Client: The target is a thioredoxin domain-containing protein from Alphaproteobacteria: MYRLFAIVAASIALLGCQQPAASAQLNDTARDEVREIVRDYILENPEIIEEALIELQRRARAREMQAVYNAVAANSEAIFNDARDPRLGPDDAEVVIIEFMDYKCSYCRVAAAWVEDVREQYGDRVQIVFKEYPILGDDSIEAARAALAALRQGEEVYAAFHLAMVRSSGPLPSARIDQLATVSGVDVARMRTDMDDPAIMAHINQVHSLGRALNVTGTPFFIVDGTVIPGANEMALDEALAAALRG

The starting nanobody, numbered sequentially along its chain, is: EVQLVESGGGLVQPGGSLRLSCAASGFTLDDHYPIGWVRRAPGKGEELVAYIDPKYDITWYADSVKGRFTISADISKNTAYLQMNSLRVEDTAVYYCARSLYGGSSIGGFDYWGQGTLVTVSS

The predicted pose of the binder on its target:
């Protein structure tokens, strides 16, 4: 008998699909099916794992940088207002640039060229504050002590000696430090006497404690008006300086 | 668009030599970015082996390879090279060419990596 339109179709099709509360609870069979769908999707689209790993790395870097910015805020007095630090330029400069540096670091030579260009271009609009941060062995420590001792003989003498040492290629044995000091106008005998003052190593040790608090793991390390820039990243440095000078 | 393509890996006996190449595109090697060689030995982490910054004339070598490996660059070919001499079994690794975001006394961030080339040192 031809009751082909017995509309059995109707009614019922909805029951399995309309229960949001039931769809919130998965039985063991449905859970196994979902696991297989997810597995199959990942195996068919493995690039999603690469995308996820890239995103995790991005988040980890963002968290590390945020921790550094928080540490800068917490240590602002030690960073910006340590009277023992060498400073080039006026205390009322528009922008303060902090550099953690080591005389044996090759990229600190690159950083020194950048600093000199900035000082020539912007003059009294910028102040450079050096953190003597010897991390590359005993002659790094000796060079830092010598530089801070020479600072007692004047800012201009320090600047010349700092530049001579950071531009020097290769080892910095005591004789080389003394030679560079001599050509920079440093009174070497006075410098060597002043290097024995425990206040100089106390200053260096406090800079080391600050560097650990800021997670300074290498040199150069810059703070440009509150913006943190690891390394001799000239593009990032130029951008940060331009932004700081705009206000 | 930045790409790094390594070549020159292979099988070599202890005491032998290989030269790895890293062909760069999308930037020039005399730009602001150091180029490094990083290796991953089986079951070990990554080790920065050497880097070069042709713009500033800076090279660096890990103590494990100093005196045996030489890094260089040919700007006209936009290619960096790692000459590996006096190879040892412990030099067996996948070697990656990578571009660093910045230079410094410690390894900087690498923003672009090659796919790697296998070096096997075995008798």
């Amino acid at each position: 008998m031809y009751r082909l339109f017995a509309i059995v179709a109707a009614s019922i099709a909805l029951l399995g699909c309309q229960q949001p509360a039931a769809s919130a609870q998965l039985n063991d069979t449905a859970r196994d099916e979902v696991r297989e769908i997810v597995r199959d999707y990942i195996l068919e689209n493995p690039e999603i794992i690469e995308e996820a790993l890239i995103e995790l790395q991005r988040r980890a870097r963002a968290r590390e940088m945020q921790a550094v910015y928080n540490a800068v805020a917490a240590n602002s007095e030690a960073i910006f207002n340590d009277a023992r630090d060498p400073r080039l330029g006026p205390d009322d400069a528009e922008v303060v640039i902090i550099e953690f540096m080591d005389y044996k670091c090759s990229y600190c030579r690159v950083a020194a060229a950048w600093v000199e260009d900035v000082r020539e271009q912007y003059g009294d609009r910028v102040q450079i504050v050096f953190k003597e941060y010897p991390i590359l062995g005993d002659d790094s420590i000796e060079a830092a002590r010598a530089a801070l001792a020479a600072l007692r003989q004047g800012e201009e003498v320090y600047a010349a000696f700092h530049l001579a040492m950071v531009r020097s290629s290769g080892p910095l044995p005591s004789a080389r430090i003394d030679q560079l000091a001599t050509v920079s106008g440093v009174d070497v005998a006075r410098m060597r006497t002043d290097m024995d003052d425990p206040a100089i190593m106390a200053h260096i040790n406090q800079v080391h404690s600050l560097g650990r608090a800021l997670n300074v793991t290498g040199t150069p390390f810059f703070i440009v008006d509150g913006t943190v820039i690891p390394g001799a990243n000239e593009m990032a440095l130029d951008e940060a300086l331009a932004a700081a000078l705009r206000g | 668009e930045v790409q790094l393509v390594e070549s020159g890996g292979g099988l070599v006996q202890p005491g032998g030599s290989l030269r790895l190449s890293c062909a760069a595109s999308g930037f020039t090697l005399d730009d602001h970015y150091p180029i490094g060689w990083v290796r991953r030995a089986p079951g070990k982490g990554e080790e920065l082996v050497a880097y070069i910054d042709p713009k500033y004339d800076i090279t660096w070598y890990a103590d494990s390879v100093k005196g045996r490996f030489t890094i260089s660059a040919d700007i006209s070919k936009n290619t960096a090279y790692l000459q590996m001499n006096s190879l040892r079994v412990e030099d067996t690794a996948v070697y990656y060419c990578a571009r660093s975001l910045y230079g410094g006394s410690s390894i900087g961030g690498f923003d672009y990596w090659g796919q790697g080339t296998l070096v096997t040192v075995s008798s």

Consultant: All the structures and binding effects here come from computation rather than measurement.

Client: The first variant makes the substitutions Tyr102Glu and Gly108Arg in the binder's CDR3. Tyr102 rests against target Pro230, Gly231 and Asn233, while Gly108 has no lasting contact. What happens?

Consultant: Predicted affinity rises, and this becomes the baseline, the design to beat. Glu102 gives up the tyrosine's contacts, but Arg108 forms a salt bridge with target Glu64 and a hydrogen bond to target Thr217. Arginine's reach may explain the gain, though the two substitutions aren't separated.

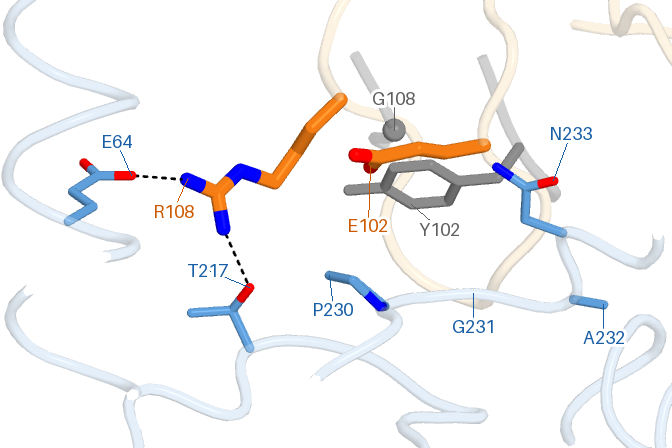
Tyr102Glu and Gly108Arg are shown with target Glu64, Thr217 and Pro230 to Asn233, with old side chains gray, new ones orange and target residues blue. Here and below, any dashes link polar atoms that lie close in one sampled model; only those that persist from model to model count as bonds in the text.

Client: What about Asp53Phe with Phe110Asp? Asp53, in CDR2, touches and hydrogen-bonds to target Tyr107; Phe110, in CDR3, has no consistent target partner.

Consultant: That variant is predicted to bind far more weakly and is dropped. No reliable binding geometry emerges. Phenylalanine cannot supply aspartate's hydrogen bond, and a charge at binder position 110 might disturb the loop, so either could be responsible.

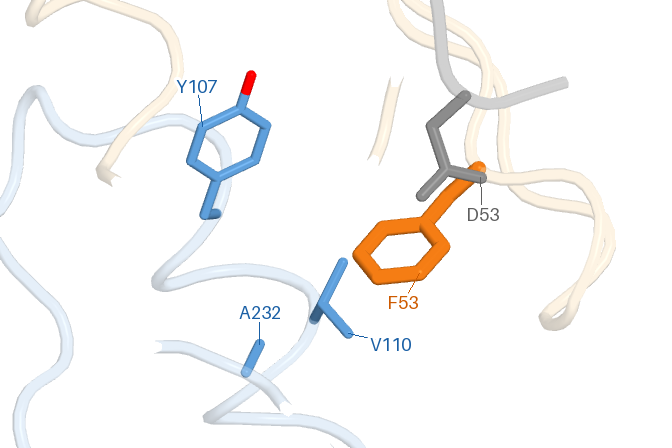
Asp53Phe is shown with target Tyr107, Val110 and Ala232.

Client: And Pro34Ala in CDR1, with Leu101Arg and Ser105Asn in CDR3? Pro34 grazes target Tyr107, and Leu101 grazes target Asn233. Ser105 lies against target Cys105 and Leu136 and hydrogen-bonds to target Thr219.

Consultant: Together they are predicted to strengthen binding, and all three stay. Ala34 and Arg101 make only glancing contact. Asn105 keeps the Thr219 bonds and now sits against target Gly218. Binder Glu102 gains backbone-to-backbone hydrogen bonds with target Ala232 and Asn233, and binder Ser106 bonds to target Thr217. CDR3 seems better seated, though no single substitution can be credited.

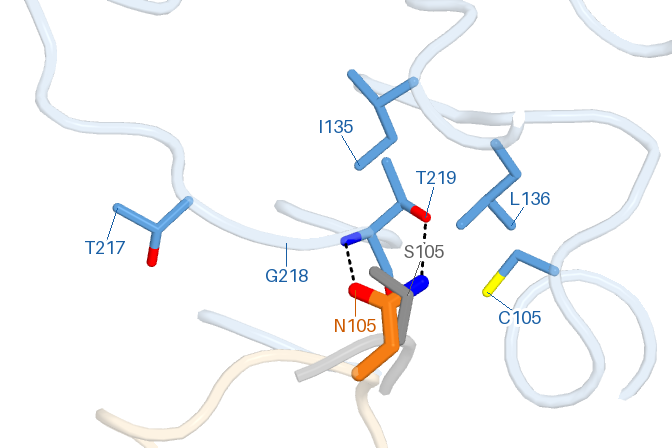
Ser105Asn is shown with target Cys105, Leu136, Gly218 and Thr219.

Client: How does Arg108Gln fare alone? The arginine currently has its salt bridge to target Glu64 and a hydrogen bond to target Asn215.

Consultant: Predicted affinity falls, so arginine stays. Gln108 bonds to target Thr217 instead, and binder Asn105 loses one bond to target Thr219. The shorter, neutral side chain probably cannot anchor the loop as well.

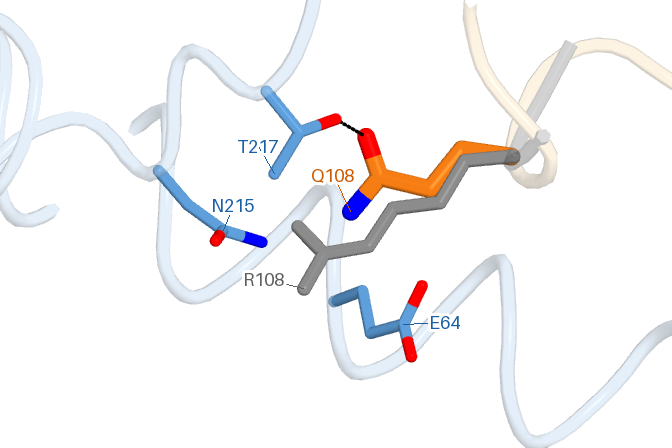
Arg108Gln is shown with target Glu64, Asn215 and Thr217.

Client: Next is Glu102Arg with Phe110Ser. Glu102 leans on target Pro230 and pairs with the backbone of target Ala232 and Asn233; Phe110 still has no stable contact.

Consultant: The pair is predicted to destabilize the complex severely and is discarded. The binder cannot be placed with confidence, so contacts offer no explanation. The charge reversal is one suspect, and losing a ring that may support CDR3 is another.

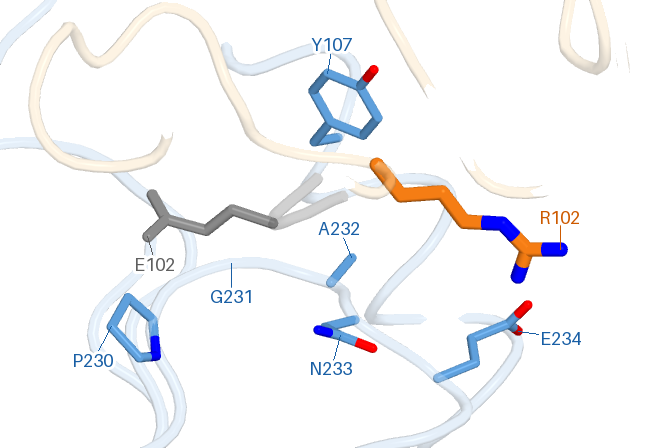
Glu102Arg is overlaid on the baseline's pose, with target Tyr107 and Pro230 to Glu234.

Client: What does Tyr56Ile do in CDR2? The tyrosine lies against target Val110 and hydrogen-bonds to target Glu234, while its backbone bonds to target Arg109.

Consultant: It is predicted to weaken binding, so the baseline stands. Ile56 trades those contacts for one with target Tyr107. Binder Thr59 gains a backbone bond to target Ser106, but binder Glu102 loses its bond to target Asn233. Tyrosine likely suits this spot by offering both a ring for the valine and a hydroxyl for the glutamate.

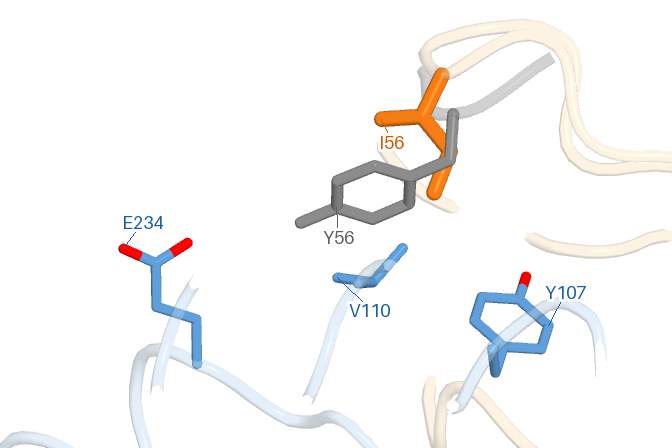
Tyr56Ile is shown with target Tyr107, Val110 and Glu234.

Client: And Arg101Asn with Arg108Ser? Arg101 brushes target Asn233 and Met235, while Arg108 engages target Glu64 and Asn215.

Consultant: This variant is inferior by the score and is set aside. Asn101 only brushes target Asn233, and Ser108 target Thr217. The salt bridge goes, and binder Asn105 again loses a bond to target Thr219. The resemblance to Arg108Gln suggests that losing Arg108 contributes.

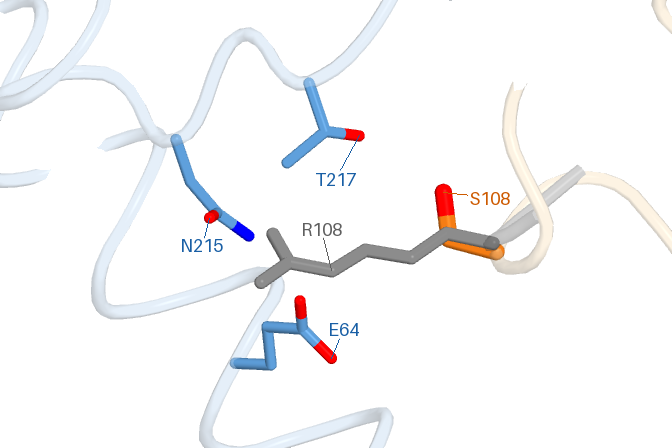
Arg108Ser is shown with target Glu64, Asn215 and Thr217.

Client: What about Thr28Ser with Arg101Glu? Thr28, in CDR1, has no regular contact, and Arg101 has that light touch on target Asn233 and Met235.

Consultant: The variant is predicted to bind more tightly and becomes the baseline. Ser28 remains uninvolved, and Glu101 just reaches Asn233. Elsewhere, binder Asp111 gains a salt bridge with target Arg61, and binder Ser106 settles against target Thr217. The benefit may be indirect, and it cannot be assigned to either substitution.

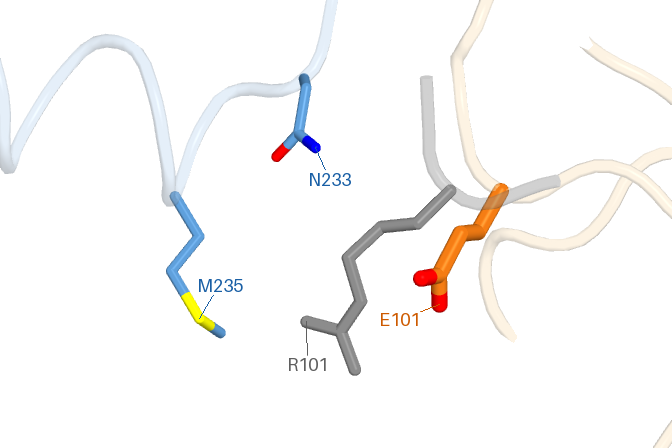
Arg101Glu is shown with target Asn233 and Met235.

Client: Does Phe110Tyr matter, given that Phe110 has no persistent contact with the target?

Consultant: Predicted affinity falls, and the baseline is unchanged. Tyr110 skims target Arg61, while binder Gly103 loses its backbone bond to target Ala232 and binder Asn105 loses two bonds to target Thr219. In this sequence, the added hydroxyl may nudge CDR3 out of position.

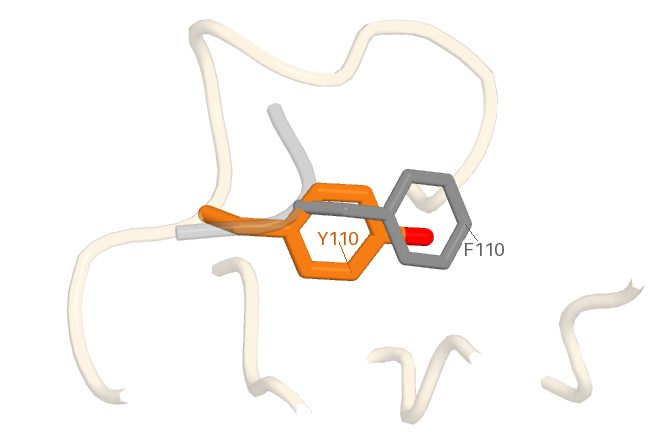
Phe110Tyr is shown, with no target residue near enough to draw.

Client: And Glu101Gln, where the glutamate only grazes target Asn233?

Consultant: Predicted affinity is essentially unchanged, so Glu101 stays. Glutamine makes the same faint contact, suggesting that a negative charge isn't needed here.

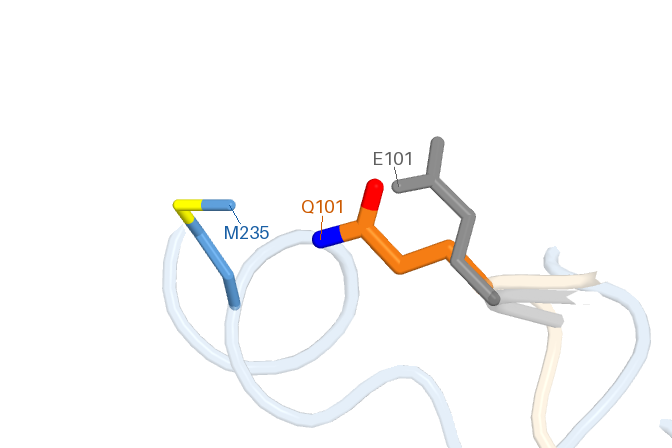
Glu101Gln is shown with target Met235.

Client: How about His32Ser in CDR1? The histidine has no lasting target contact.

Consultant: It is predicted to stabilize the complex and is carried forward. Ser32 has no lasting contact either, but its neighbor Tyr33 now rests on target Ala232 and hydrogen-bonds to the backbone of target Ala232 and Glu234. The smaller residue plausibly lets that tyrosine settle into place.

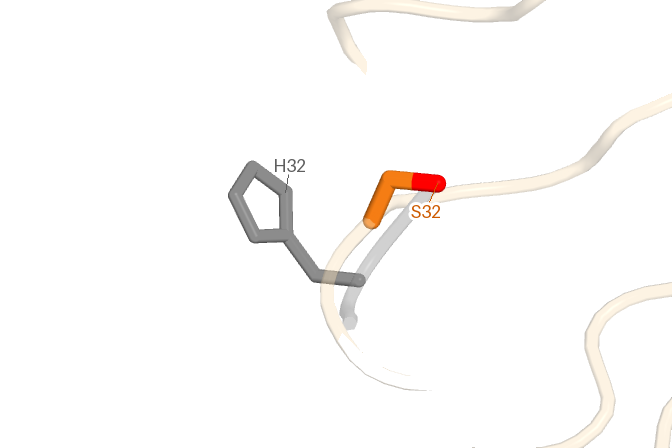
His32Ser is shown, with no target residue within drawing range.

Client: Next is Ala34Val with Ser106Gln. Ala34 touches target Tyr107 and bonds to it through the backbone; the binder's Ser106 touches and hydrogen-bonds to target Thr217.

Consultant: Predicted affinity falls sharply, and neither is kept. The binder shifts on the target. Gln106 retains a bond to Thr217, but Val34 scarcely meets Tyr107, and binder Tyr33 loses its new contacts. Extra bulk at either position may prevent a close fit.

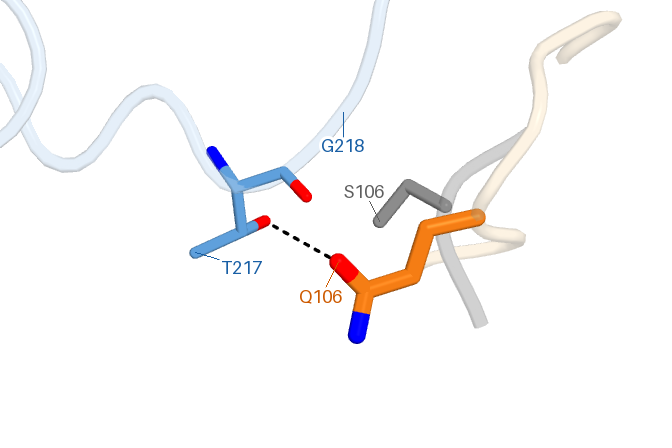
Ser106Gln is shown with target Thr217 and Gly218.

Client: What of Ser100Asn with Phe110Tyr? Neither CDR3 residue makes a consistent contact with the target.

Consultant: This variant is superior by the score and becomes the baseline. Neither new residue engages the target steadily, so contacts don't explain it. Phe110Tyr alone is unfavorable in the earlier background, so its effect may depend on Asn100 or Ser32, or Asn100 may outweigh its cost.

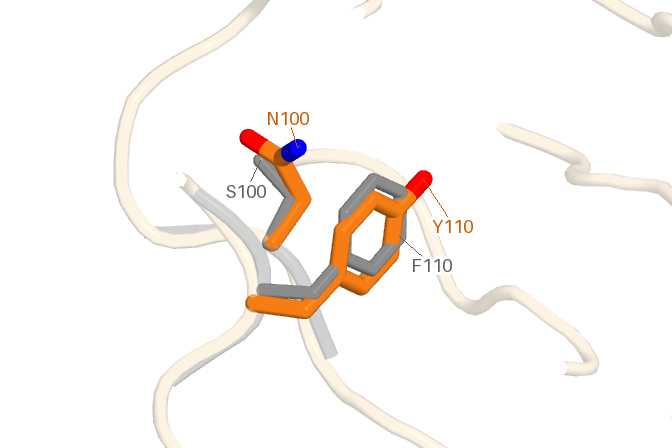
Ser100Asn and Phe110Tyr are shown, with no target residue close enough to include.

Client: And Glu101Gln, Glu102Tyr and Gly109Ala together? Glu101 brushes target Asn233, Glu102 holds target Pro230, Ala232 and Asn233, and Gly109 has no regular partner.

Consultant: They are predicted to weaken binding greatly and are rejected. No dependable pose results. Glu101Gln alone is neutral in an earlier background, so suspicion falls on restoring tyrosine at 102, losing glycine's flexibility at 109, or both.

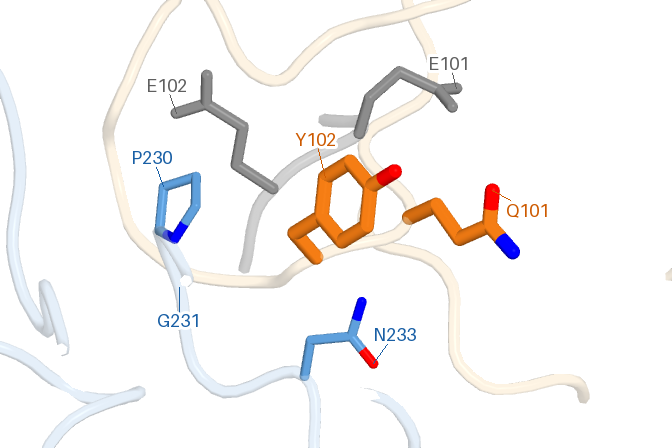
Glu102Tyr and Glu101Gln are shown with target Pro230, Gly231 and Asn233.

Client: What about Tyr51Val with Glu102Ile? Tyr51, in CDR2, lies against target Tyr107, and Glu102 has those same contacts.

Consultant: By the score it is far inferior, so the baseline holds. Its placement is too uncertain to read contacts from. Valine may leave a gap beside Tyr107, and branched isoleucine may hinder backbone pairing, but the effects cannot be separated.

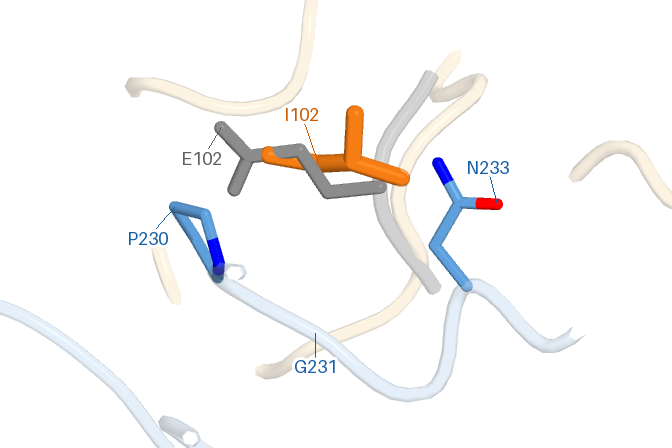
Glu102Ile is overlaid on the baseline's pose, with target Pro230, Gly231 and Asn233.

Client: And Gly103Glu? This CDR3 glycine makes a backbone-to-backbone hydrogen bond with target Ala232.

Consultant: The variant is predicted to bind much more weakly, so glycine stays. Glu103 meets target Pro230 but loses the backbone bond. Binder Tyr33 also loses its contact with target Tyr107 and its bonds to target Ala232 and Glu234. There is probably little room for a side chain where the backbones meet.

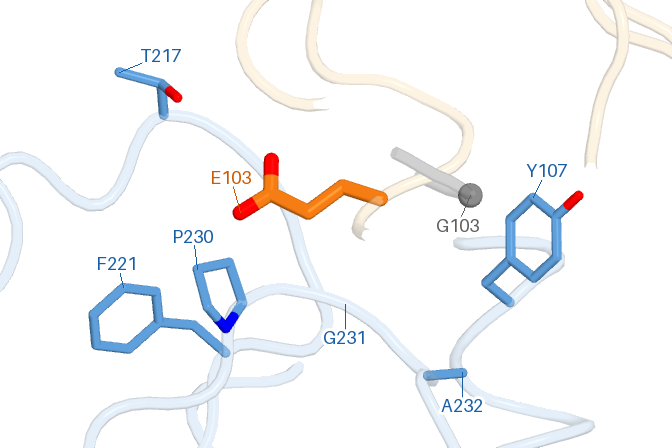
Gly103Glu is shown with target Tyr107, Phe221, Pro230 and Ala232.

Client: Which design is best overall?

Consultant: The one carrying Thr28Ser, His32Ser, Pro34Ala, Ser100Asn, Leu101Glu, Tyr102Glu, Ser105Asn, Gly108Arg and Phe110Tyr, which is predicted to bind far more tightly than the start. Its sequence is: EVQLVESGGGLVQPGGSLRLSCAASGFSLDDSYAIGWVRRAPGKGEELVAYIDPKYDITWYADSVKGRFTISADISKNTAYLQMNSLRVEDTAVYYCARNEEGGNSIRGYDYWGQGTLVTVSS

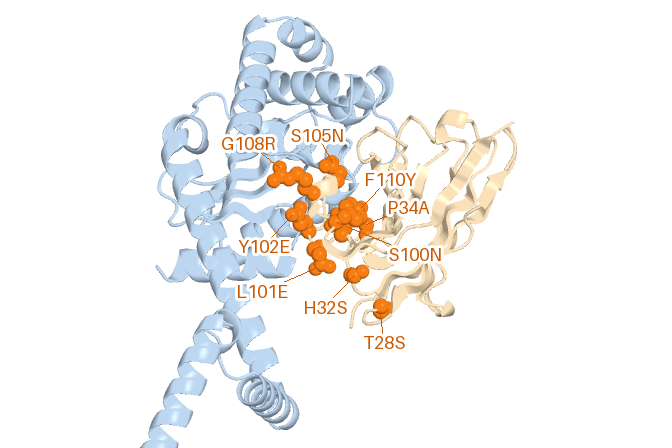
The final complex is shown with the target pale blue, the binder pale orange and the changed side chains as orange spheres.

Client: So what does this target want from a binder?

Consultant: The predictions favor surrounding target Tyr107 with the binder's aromatic Tyr33 and Tyr51, small Ala34, hydrogen-bonding Asp53 and hydrophobic Ile58, with binder Tyr56 spanning target Val110 and Glu234. They also favor a CDR3 that pairs with the target's backbone: Glu102 and Gly103 at target Ala232, Glu102 also at target Asn233, and Asn105 at target Thr219. The binder's small, polar Ser106 and long Arg108 cover target Thr217 and Asn215, although the Glu64 salt bridge is absent from the final model. Serine at binder position 32 appears to help indirectly.

They argue against replacing Gly103 with a large charged residue, shortening Arg108 or removing the tyrosine at 56. Less certainly, because those substitutions come in combinations, they disfavor added bulk at binder positions 34 and 106, replacing Tyr51, Asp53 or Glu102, and losing the aromatic ring at 110.